Engineer: The target is a Doc-like protein with this sequence: MITLEYICKINKKMIERYGGAGIGIRNKNLAISIIDGINQEVFGRVMYPTVEEKISHIVVGIIQGHIFIDANKRTGLATLLILCDKYNIDVNYDKENLAIEIALNKINESDLSNMLKKWNKK

The starting design is a 67-residue minibinder: MSVSNKIIVLFYKYMVTGDEAIFDEASSLFKEHFPDYYEKFKKADEDDREDVIFEVADDDYRRRNAQ

Where does it sit?

Analyst: Its helices 1 and 4 cover a helical patch that includes target M14, L77, A78, L81 and I82, bordered by target R17, Y18 and D85 and the loop from N88 to D94. All structures and outcomes here come from computational prediction, with nothing measured.

Engineer: What does M1E/Y12W/E46T do to the binder?

Analyst: M1, at the N-terminus, rests on target D85. Y12 in helix 1 lies against target M14 and A78, and E46 in helix 4 forms a salt bridge and backbone hydrogen bond with target R17. The variant is predicted to be harmful. W12 keeps the same partners, but T46 loses target R17 and E1 puts like charge beside target D85, so electrostatics may be responsible.

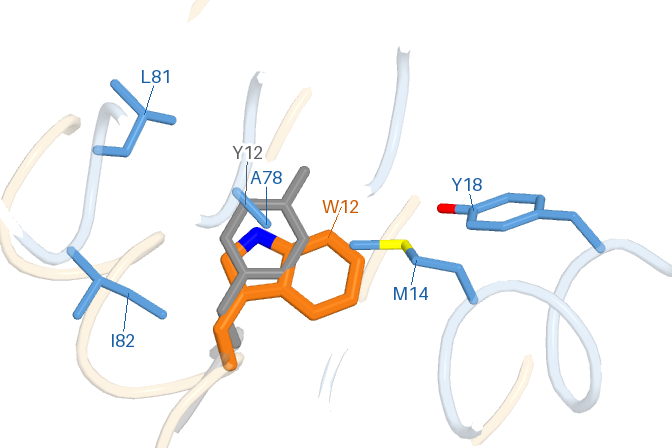
Y12W near target M14 and A78, with the old side chain gray, the new one orange and target residues blue. Only one of the repeated predictions is pictured each time, with dashes for its possible hydrogen bonds; the discussion ignores those that don't recur across predictions.

Engineer: And M1A/K6E/M15E?

Analyst: M1 touches target D85, K6 forms a salt bridge with it, and M15 lies across target K13, M14 and R17. The modelled interface deteriorates. E15 pairs with target R17 but leaves M14, and both contacts with target D85 go. The new salt bridge probably cannot cover those losses.

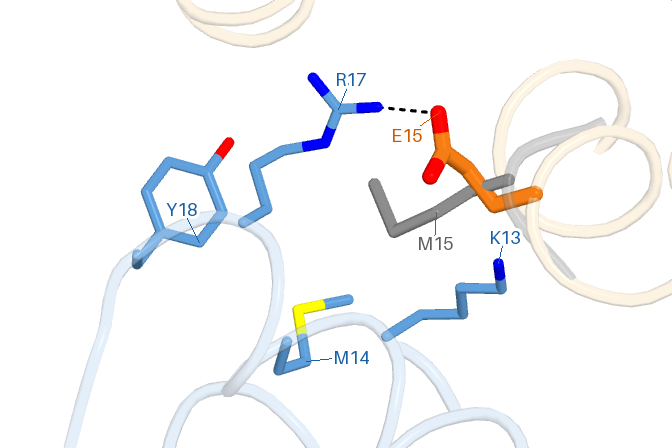
M15E beside target K13, M14 and R17.

Engineer: What about E50M/Y61K, in helix 4?

Analyst: E50 hydrogen-bonds to target Y18, and Y61 rests on target N92 and Y93. This pair is predicted to be harmful. M50 still touches target Y18 but without the hydrogen bond, and K61 keeps only target N92. Either loss could matter.

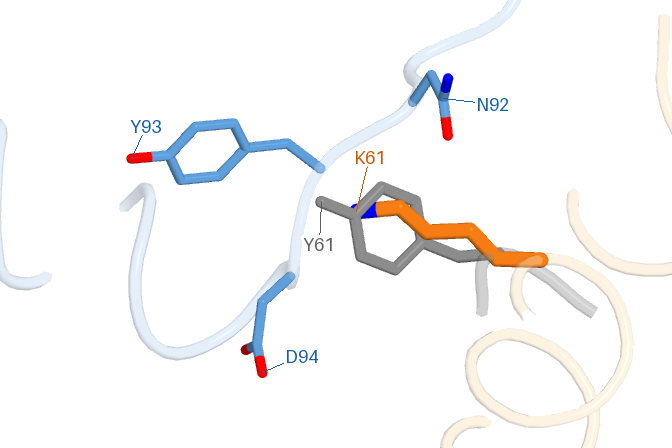
Y61K beside target N92, Y93 and D94.

Engineer: How does T17S/Y61L fare?

Analyst: T17 has no stable contact, while Y61 sits on target N92 and Y93. The modelled interface improves, and both swaps enter the best design so far. S17 stays out of contact, and L61 spans target N92, Y93 and D94. Leucine may fit this loop more comfortably, though its effect is not isolated.

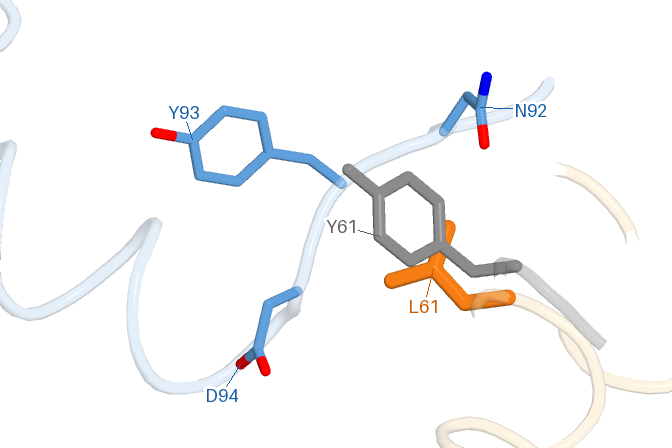
Y61L beside target N92, Y93 and D94.

Engineer: What happens with V9F/L61Q?

Analyst: V9 nestles against target L81, I82 and D85, and L61 covers the target loop. The modelled interface deteriorates sharply, and the binder can no longer be placed reliably. Crowding by phenylalanine is plausible, but there are no contacts to confirm it.

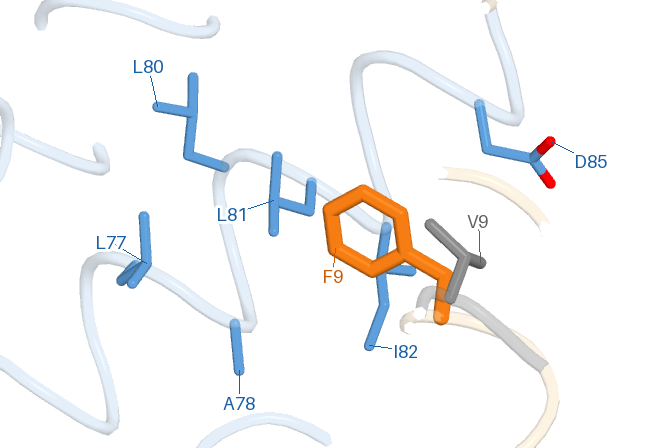
V9F laid onto the earlier design's pose, near target L81, I82 and D85.

Engineer: And F11Y/K13I/D58K?

Analyst: F11 grazes target R17, binder K13 pairs with target D85, and D58 sits near the like charge of target D94. The variant is predicted to be helpful, so all three swaps carry forward. Y11 has no stable contact, I13 brushes target Y6 and I82, and K58 just reaches target D94 and E96. Relief of repulsion may contribute, as may a new salt bridge from E50 to target R74.

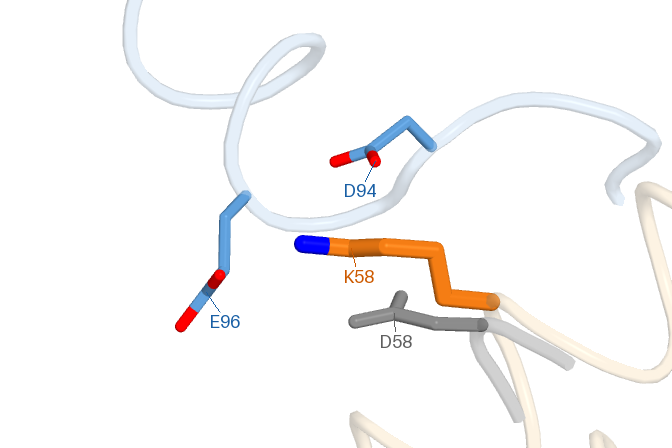
D58K near target D94 and E96.

Engineer: What does M15E/D47W/E50Y do?

Analyst: M15 touches target K13, D47 skims target R17 and Y18, and E50 bonds with target Y18 and R74. The modelled interface deteriorates. All three new side chains meet target R17, E15 through a salt bridge, but that seems a poor exchange for the polar bonds of E50.

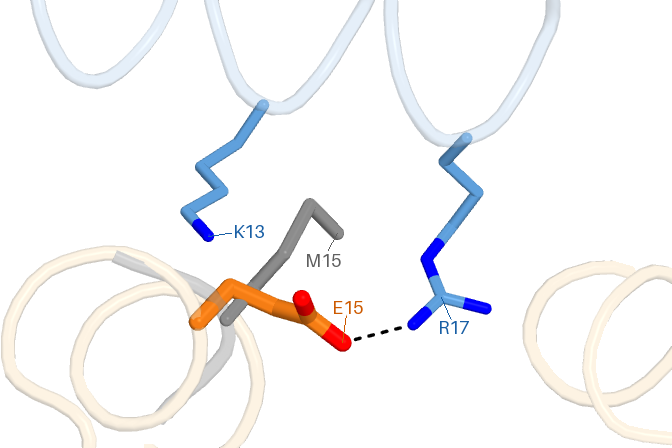
M15E near target K13 and R17.

Engineer: How about K6I/K58H?

Analyst: K6 makes its salt bridge to target D85, and K58 lies at the edge of target D94 and E96. These swaps are predicted to be very harmful, leaving no dependable binding arrangement. Removing positive charge beside acidic target residues is a possible cause.

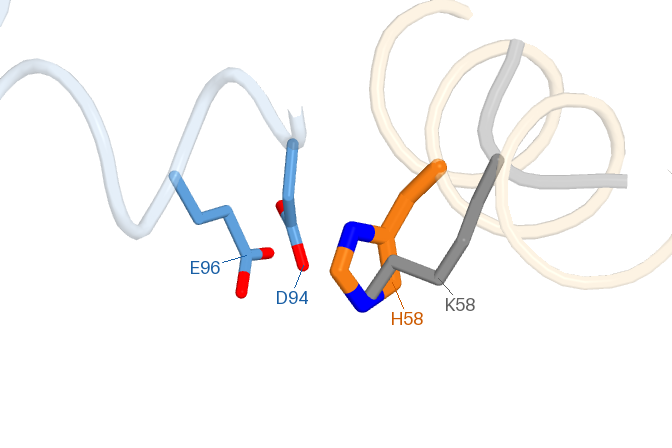
K58H near target D94 and E96.

Engineer: And Y12M/E46R/N65K?

Analyst: Y12 covers target M14 and A78, E46 pairs with target R17, and N65 grazes target N92. The modelled interface deteriorates badly. M12 trades target M14 for L81, R46 brings positive charge up to target R17, and K65 has no lasting partner. Both the lost ring and the repulsion are suspects.

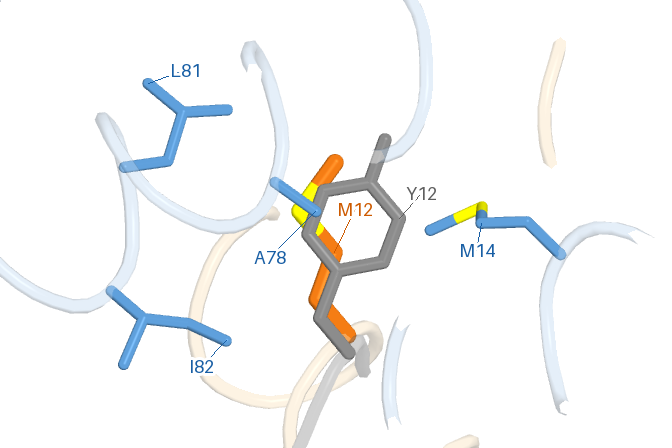
Y12M among target M14, A78, L81 and I82.

Engineer: What comes of M1Q/K58M?

Analyst: M1 rests on target D85 and D90, while K58 lightly touches target D94 and E96. The variant is predicted to be harmless but brings no gain, so it is not kept. Q1 retains target D90 and M58 leans on target D94, suggesting that neither old side chain is essential.

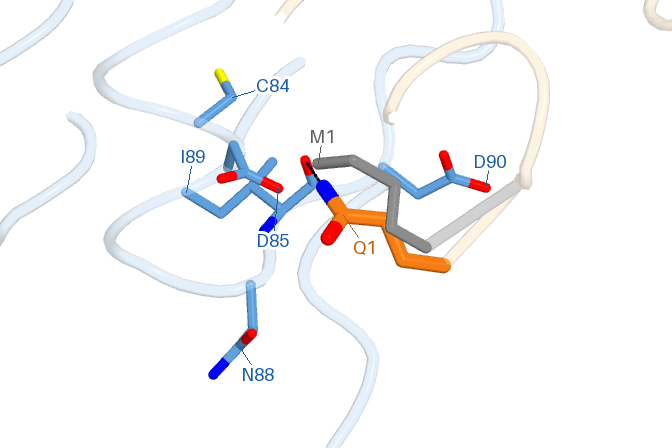
M1Q near target D85, N88 and D90.

Engineer: And M1K/S2K/V16Y?

Analyst: M1 has those same contacts, S2 hydrogen-bonds to target D90, and V16 fits against target Y6, K9 and I10. Here the modelled interface deteriorates greatly. Both lysines touch target D90, with K2 keeping the backbone hydrogen bond but exchanging the other for one to target N92. Y16 reaches only target Y6, perhaps being too large for valine's niche.

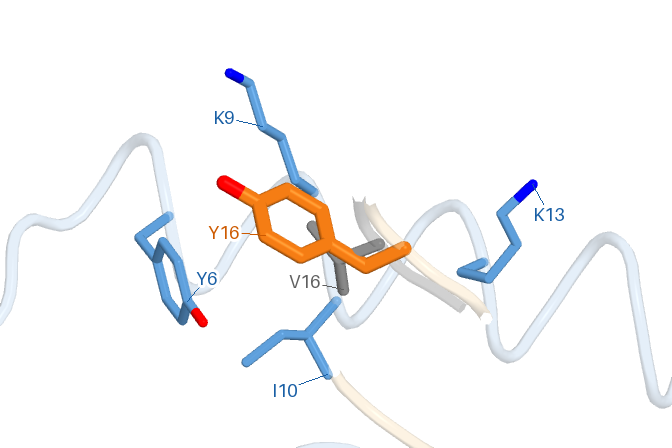
V16Y beside target Y6, K9 and I10.

Engineer: What about D47E/F54D?

Analyst: D47 is marginally in contact with target R17 and Y18, and F54 lies on target L77. The pair is predicted to be very harmful. E47 remains marginal, and D54 makes no stable contact. Replacing a hydrophobic ring with a charge next to leucine is the likelier cause.

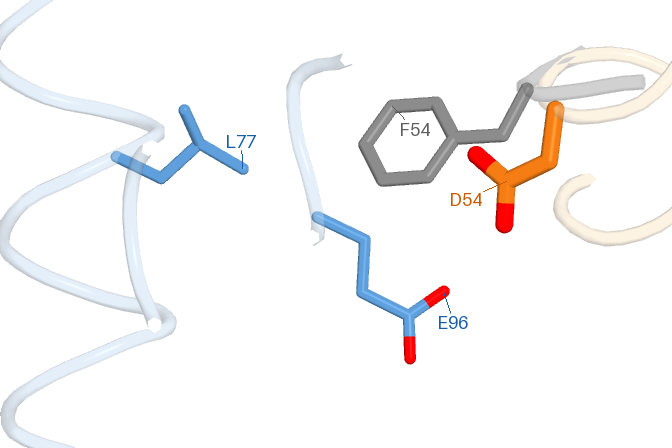
F54D near target L77 and E96.

Engineer: How does S2K/I8W/E50S fare?

Analyst: S2 bonds to target D90, I8 brushes target L81 and K95, and E50 holds target Y18 and R74. The modelled interface deteriorates severely, with no trustworthy placement of the binder. Lost polar bonds or tryptophan's bulk could explain it, but the effects cannot be separated.

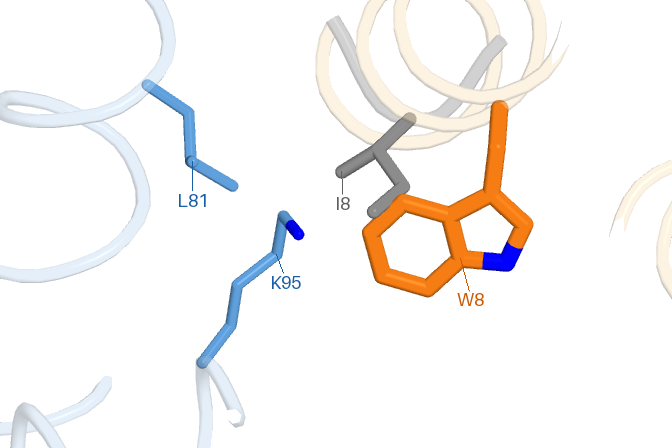
I8W near target L81 and K95.

Engineer: And Y12F/D51N/K58E?

Analyst: Y12 sits on target M14 and A78, D51 has no regular partner, and K58 borders target D94 and E96. This variant is predicted to be strongly harmful. F12 keeps the ring's contacts and N51 stays free, while E58 faces the negative target D94. Repulsion probably contributes, though the missing tyrosine hydroxyl may matter too.

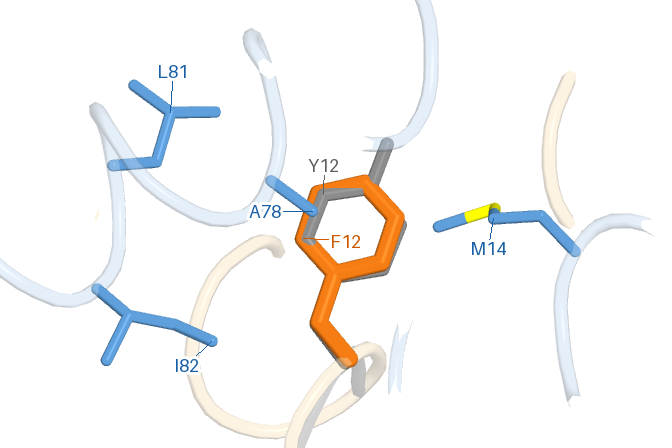
Y12F among target M14, A78, L81 and I82.

Engineer: What does F54Y/L61Y do?

Analyst: F54 contacts target L77, and L61 runs along target N92 to D94. The modelled interface is about unchanged, and the best design so far stands. Both tyrosines preserve those contacts, and Y54 adds target K95 and E96. Their rings apparently supply enough nonpolar surface.

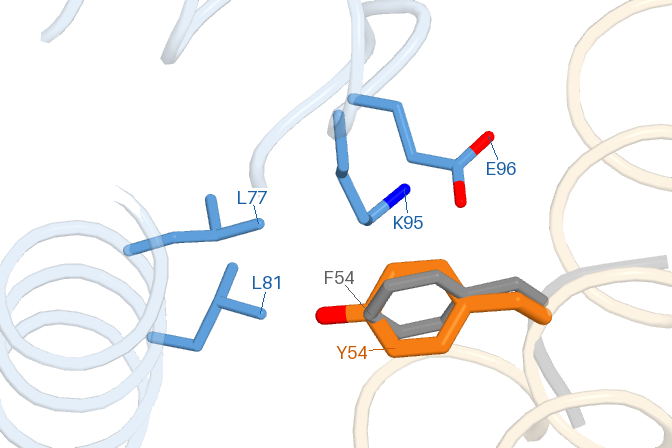
F54Y near target L77, K95 and E96.

Engineer: How about I8Q/V9A?

Analyst: I8 only skims target L81 and K95, and V9 meets target L81, I82 and D85. The modelled interface improves, and both swaps are kept. Q8 settles on target L81 and A9 touches only target D85, while Y12 gains target L81 and I82, and I13 closes on target I82. A smaller residue at position 9 may let its neighbours sit closer, though Q8 could share the credit.

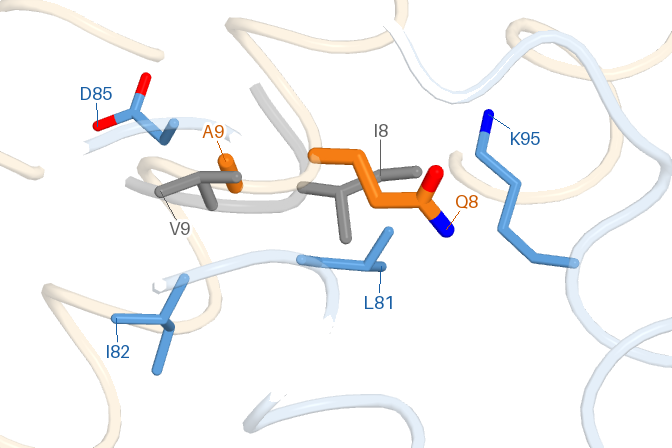
I8Q/V9A beside target L81, I82, D85 and K95.

Engineer: And I13K/L61Y?

Analyst: I13 now rests on target I82, and L61 on target N92 and Y93. The combination is predicted to be harmful. Those contacts survive, binder K13 adds a salt bridge to target D85, and Y61 adds target D94. R64 loses a hydrogen bond to target N92, but N65 gains one. The contacts do not readily explain this result.

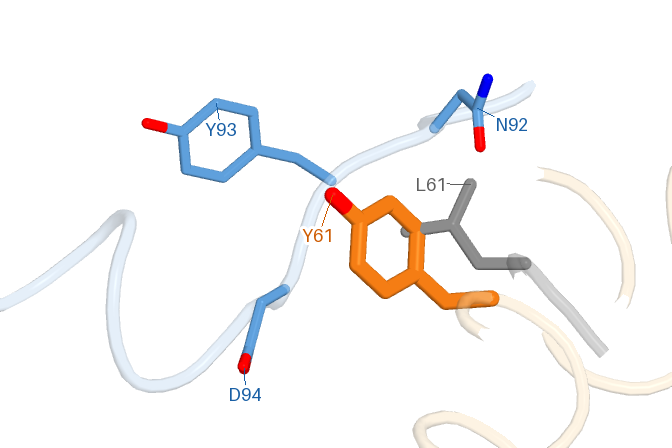
L61Y beside target N92, Y93 and D94.

Engineer: What happens with K6G/F54Y/L61Q?

Analyst: K6 pairs with target D85, F54 lies against target L77, K95 and E96, and L61 covers target N92 and Y93. The modelled interface deteriorates steeply. G6 hardly reaches target D85, Y54 hydrogen-bonds to target E96, and Q61 to target N92 and the Y93 backbone. These bonds seem not to replace the lost salt bridge and packing, and glycine may also loosen helix 1.

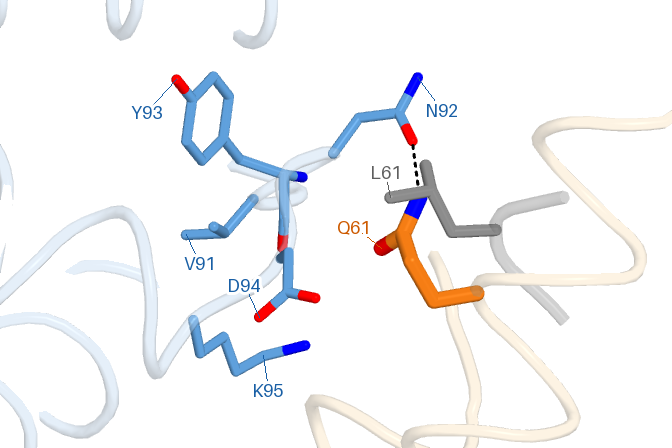
L61Q alongside target V91 to K95.

Engineer: And S2E/V16W/K58Y?

Analyst: S2 bonds to target D90, V16 sits among target Y6, K9 and I10, and K58 now forms a salt bridge with target D94. The variant is predicted to be very harmful, and no reliable complex emerges. E2 might repel target D90, W16 might not fit, and Y58 cannot make the salt bridge.

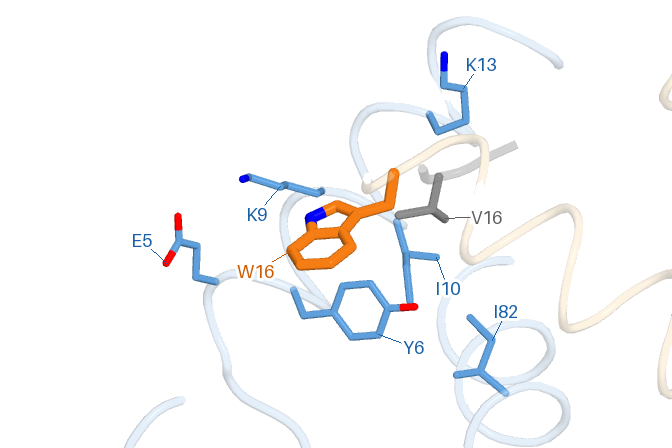
V16W near target Y6, K9, I10 and K13.

Engineer: Which design comes out best overall?

Analyst: The one carrying I8Q/V9A/F11Y/K13I/T17S/D58K/Y61L, whose interface is confidently predicted and far better than the starting model's: MSVSNKIQALYYIYMVSGDEAIFDEASSLFKEHFPDYYEKFKKADEDDREDVIFEVAKDDLRRRNAQ

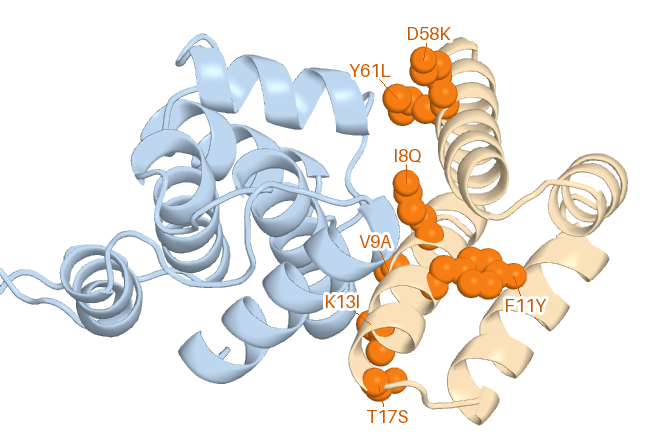
The whole final complex, with the target pale blue, the binder pale orange and side chains that differ from the start as orange spheres.

Engineer: So what does this target want from a binder?

Analyst: The swaps come in groups, so single-position preferences are inferences. Along helix 1, the predictions favor tyrosine at 12 over target M14, A78, L81 and I82, with a small residue at 9 and glutamine at 8. Nonpolar I13 and M15 and a compact V16 extend that patch. Nearer the N-terminus, they favor polar anchors: S2 on target D90, a positive K6 on target D85, and N5, which is never varied, bonding to target D90, V91 and K95.

On helix 4, they favor glutamates at 46 and 50 facing target R17 and Y18, an aromatic ring at 54 over target L77, and leucine at 61 on the target loop, where tyrosine is tolerated in one combination. Position 58, beside target D94, suits lysine and can accept methionine.

The predictions disfavor variants that put bulky rings at 8, 9 or 16, acids beside target D85, D90 or D94, or a positive charge against target R17. They also disfavor those that give up nonpolar side chains at 15, 54 or 61 for charged or strongly polar ones, even when a new salt bridge or hydrogen bond appears.